Interviewer: The target is the acyl-CoA thioesterase YbgC from Pseudomonadota: MSRVPGVNFVLPIRVYYEDTDAAGVVYYASYLKFLERARTEWLRALGYEQRRLAGDFGVAFVARSISAEYLKPALLDDLLNVSSTIESVGRVQVVFGQNVLRESAQGVELLLTAKMRVACVDSARMKAAAMPEDVFQTFRILTSNRTGNRA

The starting design is a 73-residue minibinder: SEARFEAKKKEAKENAAFIKELMKEGTPPARRVAKVYAEQTLIAVEKLLKQKPDEELEKLEKALQEMKKKLNQ

Predicted complex (target, then binder):
Amino acid sequence: MSRVPGVNFVLPIRVYYEDTDAAGVVYYASYLKFLERARTEWLRALGYEQRRLAGDFGVAFVARSISAEYLKPALLDDLLNVSSTIESVGRVQVVFGQNVLRESAQGVELLLTAKMRVACVDSARMKAAAMPEDVFQTFRILTSNRTGNRA
Amino acid sequence: SEARFEAKKKEAKENAAFIKELMKEGTPPARRVAKVYAEQTLIAVEKLLKQKPDEELEKLEKALQEMKKKLNQ
Repeated sequence: MSRVPGVNFVLPIRVYYEDTDAAGVVYYASYLKFLERARTEWLRALGYEQRRLAGDFGVAFVARSISAEYLKPALLDDLLNVSSTIESVGRVQVVFGQNVLRESAQGVELLLTAKMRVACVDSARMKAAAMPEDVFQTFRILTSNRTGNRA
Repeated sequence: SEARFEAKKKEAKENAAFIKELMKEGTPPARRVAKVYAEQTLIAVEKLLKQKPDEELEKLEKALQEMKKKLNQ
């Protein structure tokens, strides 16, 4: 199984009819929803619910760009694992690495790999804002080397 | 496969070591990440144990449960 480096978070998603075309093949745009849900649930697990980010920190995270490679189609009734890592973090943005995997009796298949650039914005004005220190340090830890051999 | 099981087991052990490092650091960001890691790693260990019994994984499961309990205090 291929893995992206760093700390990851996995969200299982079942493909429903609404996600697919008439042939049961997932629309390329539906993957964006899966990726967003995974990022949202990761933030929630870290204690950063959307209401809390806006209320306590005055910020929101908004998608700015995506690059994706569509390797194999996802199909109706598939159980997908959407894995997310943080590839980099700066003062006003974070880059997520995200993969969509399908597990079956035959093994694990990589269906999609993506990089998502997400900006931190002031929730009231929707303009670029510095990431709150608590959030920034949390994301920095998530990008750190896991081997423990770095000084 | 057996190779896949062993790879996931190795990863779970590495994650547990990382969680311990984060708990020693003890800052709020570190504890926040450790909490997420402990939950995800425990889920992975429980899934592996459903495939077959493994003494190392059973010990790891108990250690992760204890770390998770401490992180929720």

Where do they meet?

Designer: All structures and binding effects here are computed, not measured. The binder's second helix covers a largely hydrophobic patch. Its V33 rests on target I141 and L142, V36 on F9, A45 and L46, and P29 on Q137 and T138. Binder R32 lies against L46 and Y48 and pairs with D134. Binder Y37 and Q40 hydrogen-bond to the target backbone at V7 and V10, and K47 pairs with E103.

Interviewer: What happens to binding with E11Q/E14G?

Designer: Predicted binding stays put, so the start remains the current lead. In the binder's first helix, position 11 gives up a faint touch on target R3, while G14 just reaches P5. Binder K47 also loses its salt bridge, apparently at little cost.

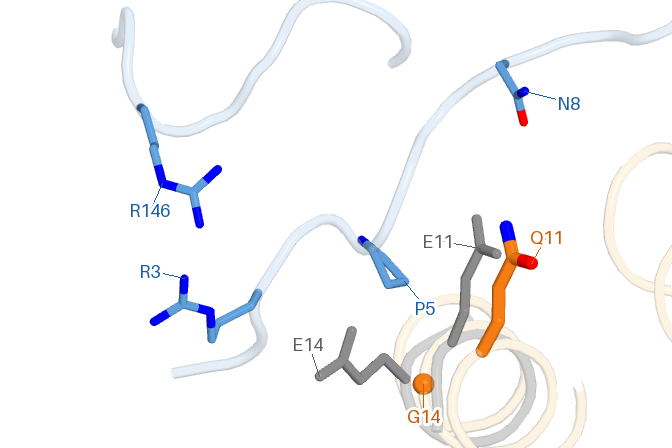
E11Q/E14G near target R3, P5 and N8, with old side chains gray, new ones orange and target residues blue. Dashes in these pictures mark polar contacts in a single prediction; only those that persist from model to model count as bonds in the text.

Interviewer: Does K35R gain or lose affinity?

Designer: Neither, by the prediction. The swap keeps a positive charge on the second helix, and neither side chain makes steady contact with the target.

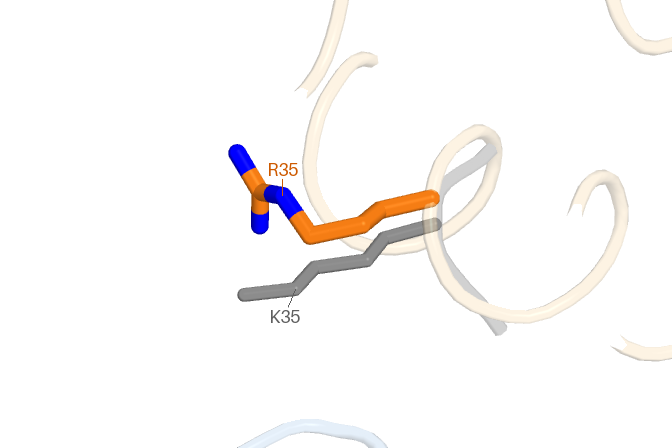
K35R, with no target residue close enough to draw.

Interviewer: Is binding lost with E11W/R32E?

Designer: Yes, predicted binding falls sharply, and no reliable pose emerges. Glutamate at binder position 32 would face target D134 with a like charge, a plausible cause, though the bulky W11 may contribute.

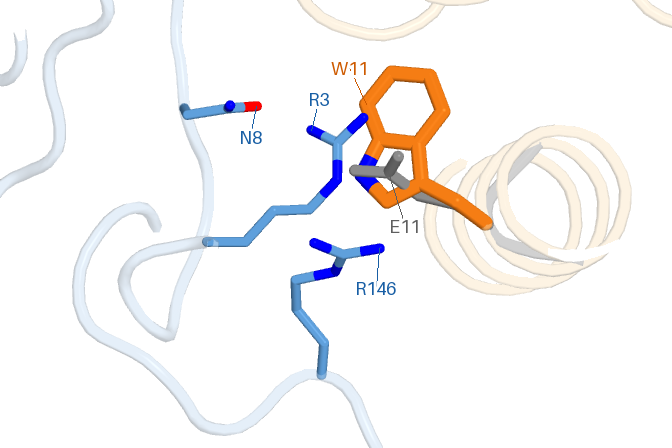
E11W laid onto the earlier pose, near target R3, N8 and R146.

Interviewer: Does E25D bind more tightly than the current lead?

Designer: Yes, it's predicted to, and it becomes the current lead. Neither acid at this first-helix position holds a target contact. Binder F18 now rests on target V4, but the contacts don't explain how a shorter acid helps.

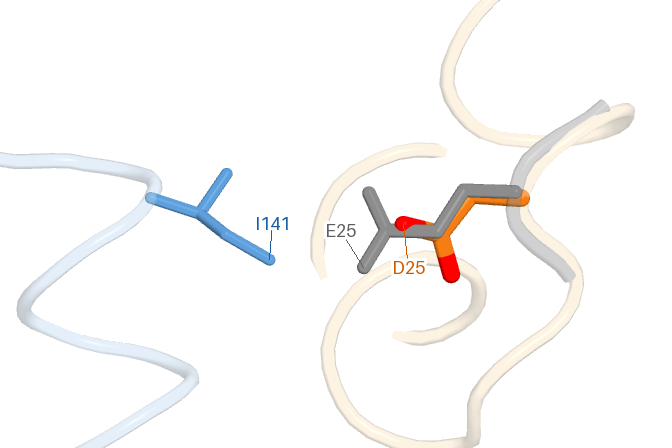
E25D beside target I141.

Interviewer: Should V33G/Q40I count as a gain of binding?

Designer: No, the predicted loss is large, with no dependable placement. Glycine removes the side chain covering target I141 and L142 and tends to loosen helices. Isoleucine replaces the polar glutamine lying against F9. Either could be responsible.

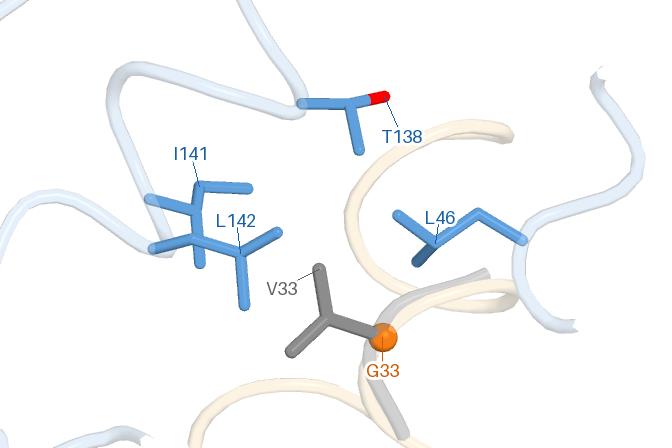
V33G laid onto the earlier pose, near target L46, I141 and L142.

Interviewer: What does P28V/R32K do to binding?

Designer: Predicted binding decreases. Binder position 28 only grazes target D134 either way. K32 keeps the D134 salt bridge and the packing and hydrogen bond with Y48, but lacks arginine's bond to the L46 backbone. Arginine's broader hydrogen-bonding tip may matter, though binder K8 also loses target E103, and F18 loses V4.

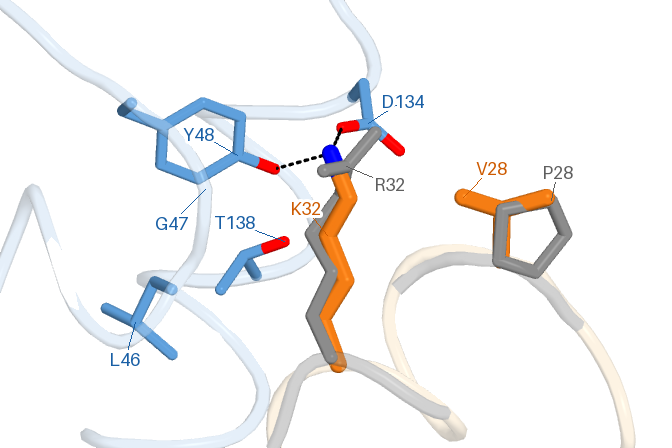
P28V/R32K near target L46, Y48 and D134.

Interviewer: Is affinity gained or lost with R4Q/L22H?

Designer: Lost, in the prediction. Both swaps are in the first helix. Q4 mostly withdraws from target G107, while H22 leans further onto I141 than leucine does, perhaps an unwelcome polar neighbour. Binder F18 loses V4 and R32 its L46 backbone bond, so the cause is hard to place.

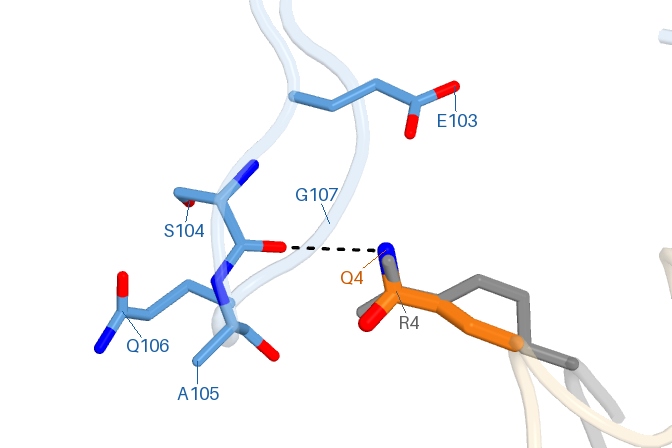
R4Q beside target E103 through G107.

Interviewer: Does binding decline with K8R/V36M?

Designer: No, it's predicted to be preserved, and the current lead stays. Binder R8 pairs with target E103 just as lysine does. M36 keeps A45 and L46 and trades F9 for W42, suggesting room for a longer hydrophobic side chain.

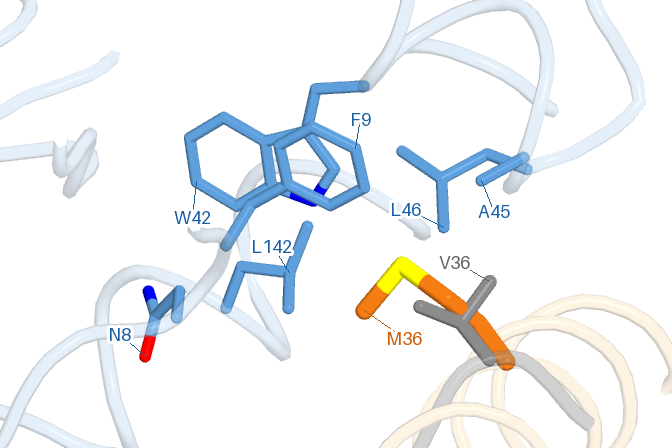
V36M among target F9, W42, A45 and L46.

Interviewer: Does E21W bind more tightly?

Designer: No, modelled binding is weaker. The first-helix glutamate has no steady partner, and tryptophan only brushes target R146. A large ring left mostly exposed may be unfavourable, but the contacts give no clear reason.

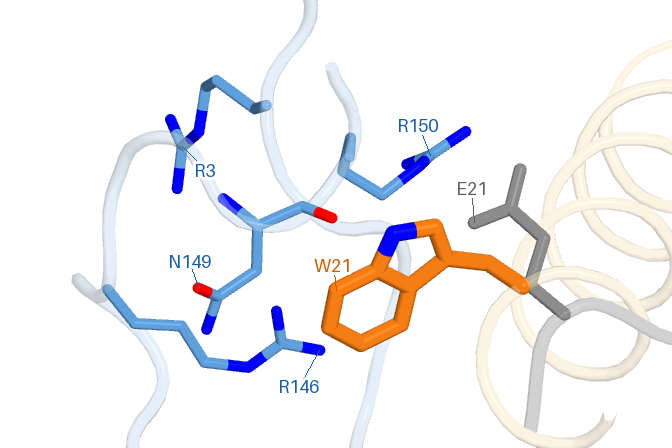
E21W near target R3, R146 and R150.

Interviewer: Is R4Y/V33A a gain-of-binding variant?

Designer: No, it's predicted to lose binding. Binder position 4 moves from target G107 to V108, and A33 keeps L142 but no longer covers I141. Thinner hydrophobic packing is a plausible cause, though Y4 comes with it. Elsewhere, binder K8 loses its salt bridge and N15 picks up V7.

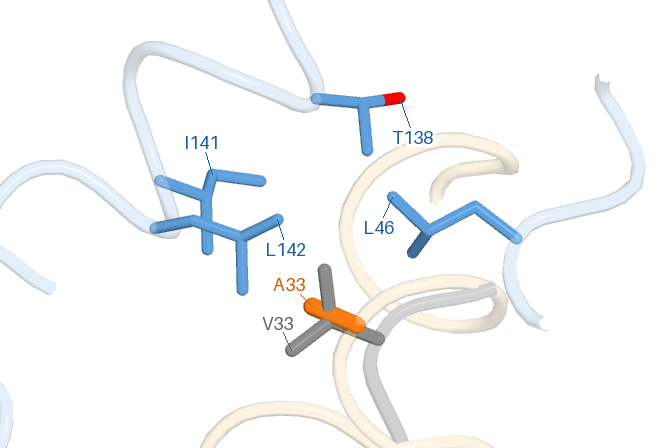
V33A facing target T138, I141 and L142.

Interviewer: What happens with F18Y/Y37P?

Designer: Predicted binding drops steeply, leaving no trustworthy pose. In the current lead, binder F18 lies on target V4, P5 and V7, while Y37 touches V7 and bonds to the N8 backbone. Proline could well break the second helix, but I can't separate that from the added hydroxyl at 18.

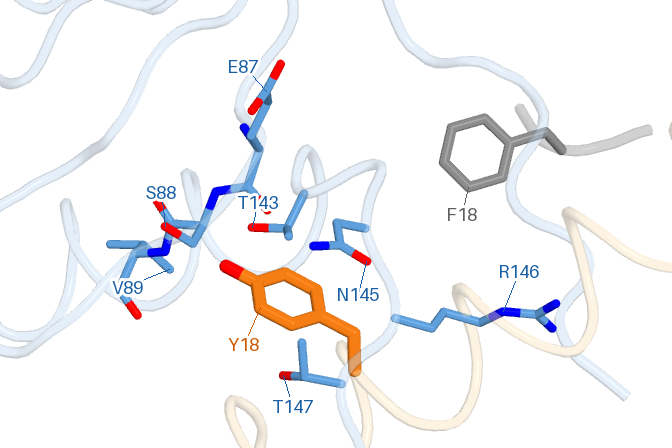
F18Y laid onto the earlier pose, with target V89, N145 and R146.

Interviewer: Does F18I/R32Y gain or lose affinity?

Designer: It loses heavily in the prediction, and its placement is uncertain. Tyrosine can't supply the charge that pairs with target D134, and isoleucine replaces the flat ring on the target's N-terminal loop. Both may hurt.

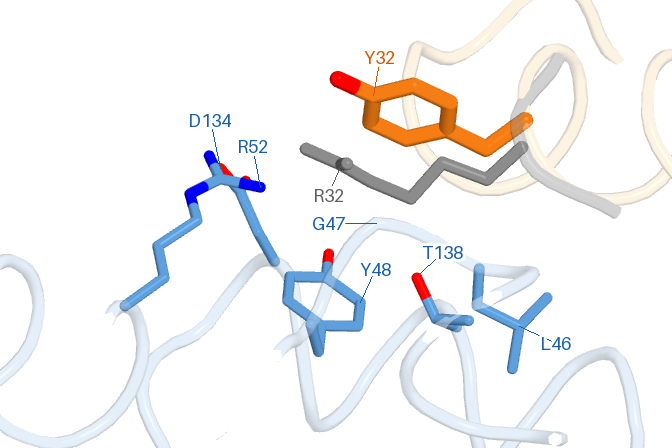
R32Y near target L46, Y48 and D134.

Interviewer: Is binding lost with P29Y/R32H?

Designer: Yes, a large decline is predicted, and the pose shifts. Binder Y29 gives up target T138, keeps Q137 and hydrogen-bonds to D134. H32 retains the L46 backbone bond but loses Y48 and the salt bridge, while Q40 leaves F9. Histidine is probably too short and too weakly charged, though Y29 may share the blame.

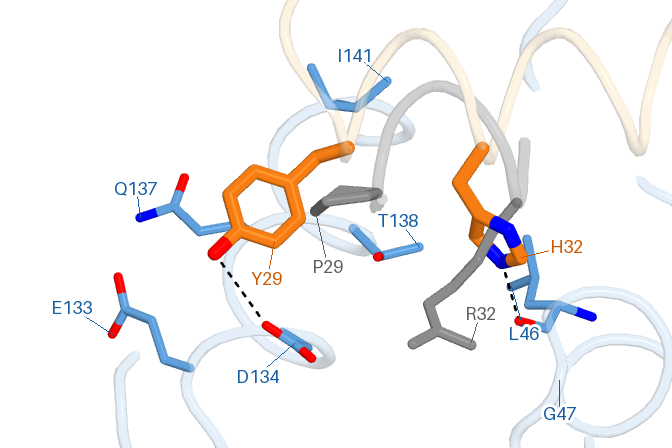
P29Y/R32H near target L46, D134, Q137 and T138.

Interviewer: Does D25E/Y37A bind more tightly?

Designer: Yes, tighter binding is predicted, making it the current lead. Binder position 25 returns to glutamate, still without a partner. A37 gives up tyrosine's contacts with target V7 and N8, and R32 gains a hydrogen bond to T138. Since aspartate does better at 25 earlier, I suspect the smaller residue at 37 eases the fit, but that swap isn't tested alone.

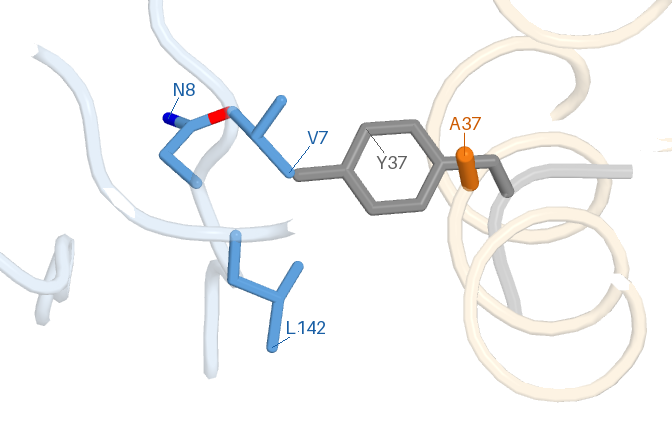
Y37A beside target V7, N8 and L142.

Interviewer: Should E21K/P28R count as a gain?

Designer: Yes, predicted binding improves, and this is now the current lead. Binder K21 loses glutamate's faint touch on target M1, and R28, like proline, only skims D134. Elsewhere, binder N15 settles on P5, F18 moves from V4 to P5 and G6, and R32 lets go of T138. Positive charge near D134 or a better-seated loop might help, but neither swap makes a firm contact.

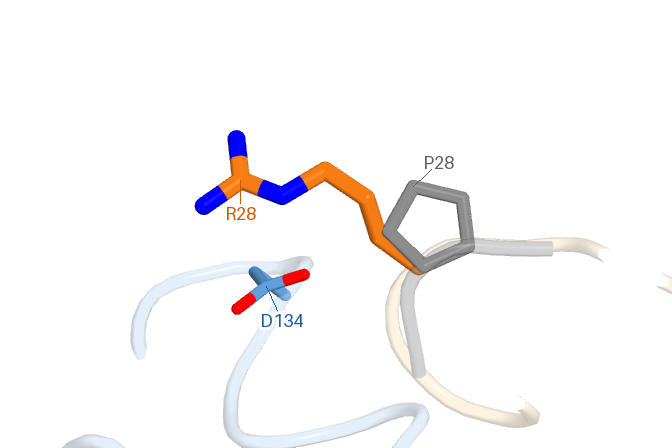
P28R beside target D134.

Interviewer: What does F18K/E25D do?

Designer: Predicted binding decreases. Binder F18 covers target P5, G6 and N145, whereas lysine merely grazes V4 and P5. Binder N15 loses P5 too, although K8 regains E103. D25 has no steady contact, so the missing ring is the likelier cause.

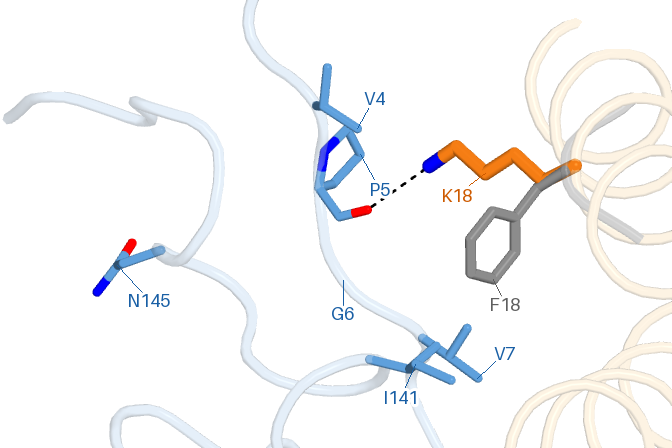
F18K near target V4, P5, G6 and N145.

Interviewer: Does F18K/K35R gain or lose affinity?

Designer: It's predicted to lose. Here binder K18 lies on target R3 and P5 and bonds to the R3 backbone, leaving G6 and N145. R35 brushes A45 and L46, and R28 pairs with D134. These polar gains apparently don't make up for the ring.

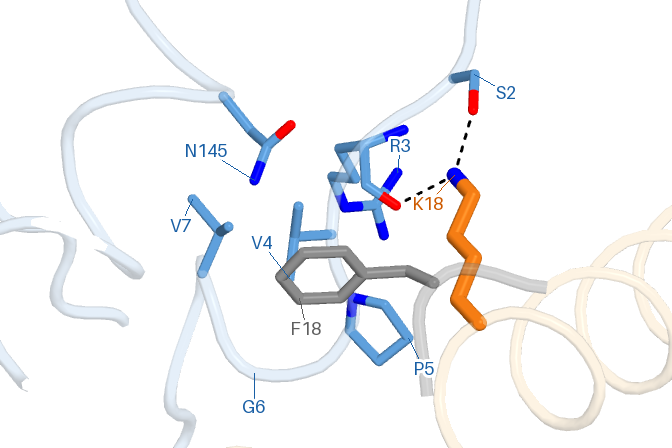
F18K near target R3, P5, G6 and N145.

Interviewer: Is binding lost with K35R alone?

Designer: No, predicted binding is preserved, and the current lead stays. Binder R35 only skims target L46, where lysine has no steady contact. That points to F18K as the cause of the previous loss.

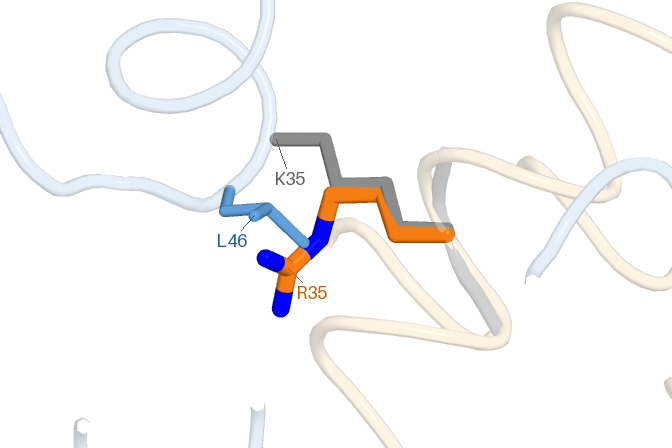
K35R beside target L46.

Interviewer: Which design is best overall?

Designer: The one carrying E21K/P28R/Y37A, with a confidently modelled interface and far better predicted binding than the start: SEARFEAKKKEAKENAAFIKKLMKEGTRPARRVAKVAAEQTLIAVEKLLKQKPDEELEKLEKALQEMKKKLNQ

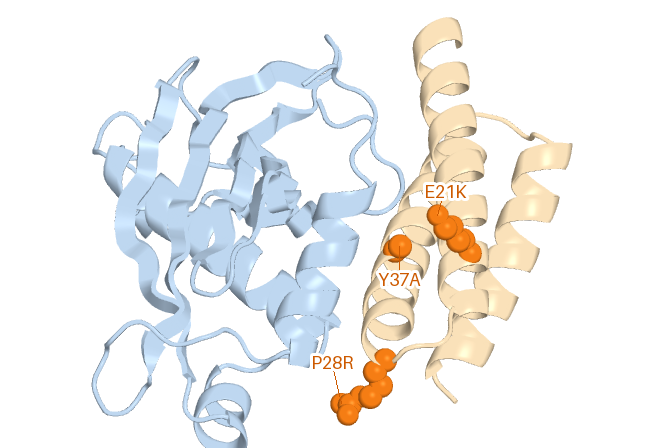
The final complex, target pale blue and binder pale orange, with side chains that differ from the start as orange spheres.

Interviewer: What does this target want from a binder?

Designer: The predictions favor arginine at binder position 32, pairing with target D134 and bonding to Y48 and the L46 backbone. Every replacement does worse, although each comes with another swap. Hydrophobic side chains belong at 33, over I141 and L142, and at 36, over A45 and L46, where methionine seems tolerated. Binder P29 sits on Q137 and T138, and Q40 lies on F9 while bonding to the V10 backbone.

Along the target's N-terminal loop, the predictions favor phenylalanine at binder position 18, supported by E14 and N15 on P5, with a small alanine at 37 against G6. K21 and R28 are favored as a pair, while lysine and arginine serve equally at 35. The swaps to avoid are lysine at 18, tryptophan at 21 and, less certainly, losing arginine at 32, shrinking 33 or putting proline at 37.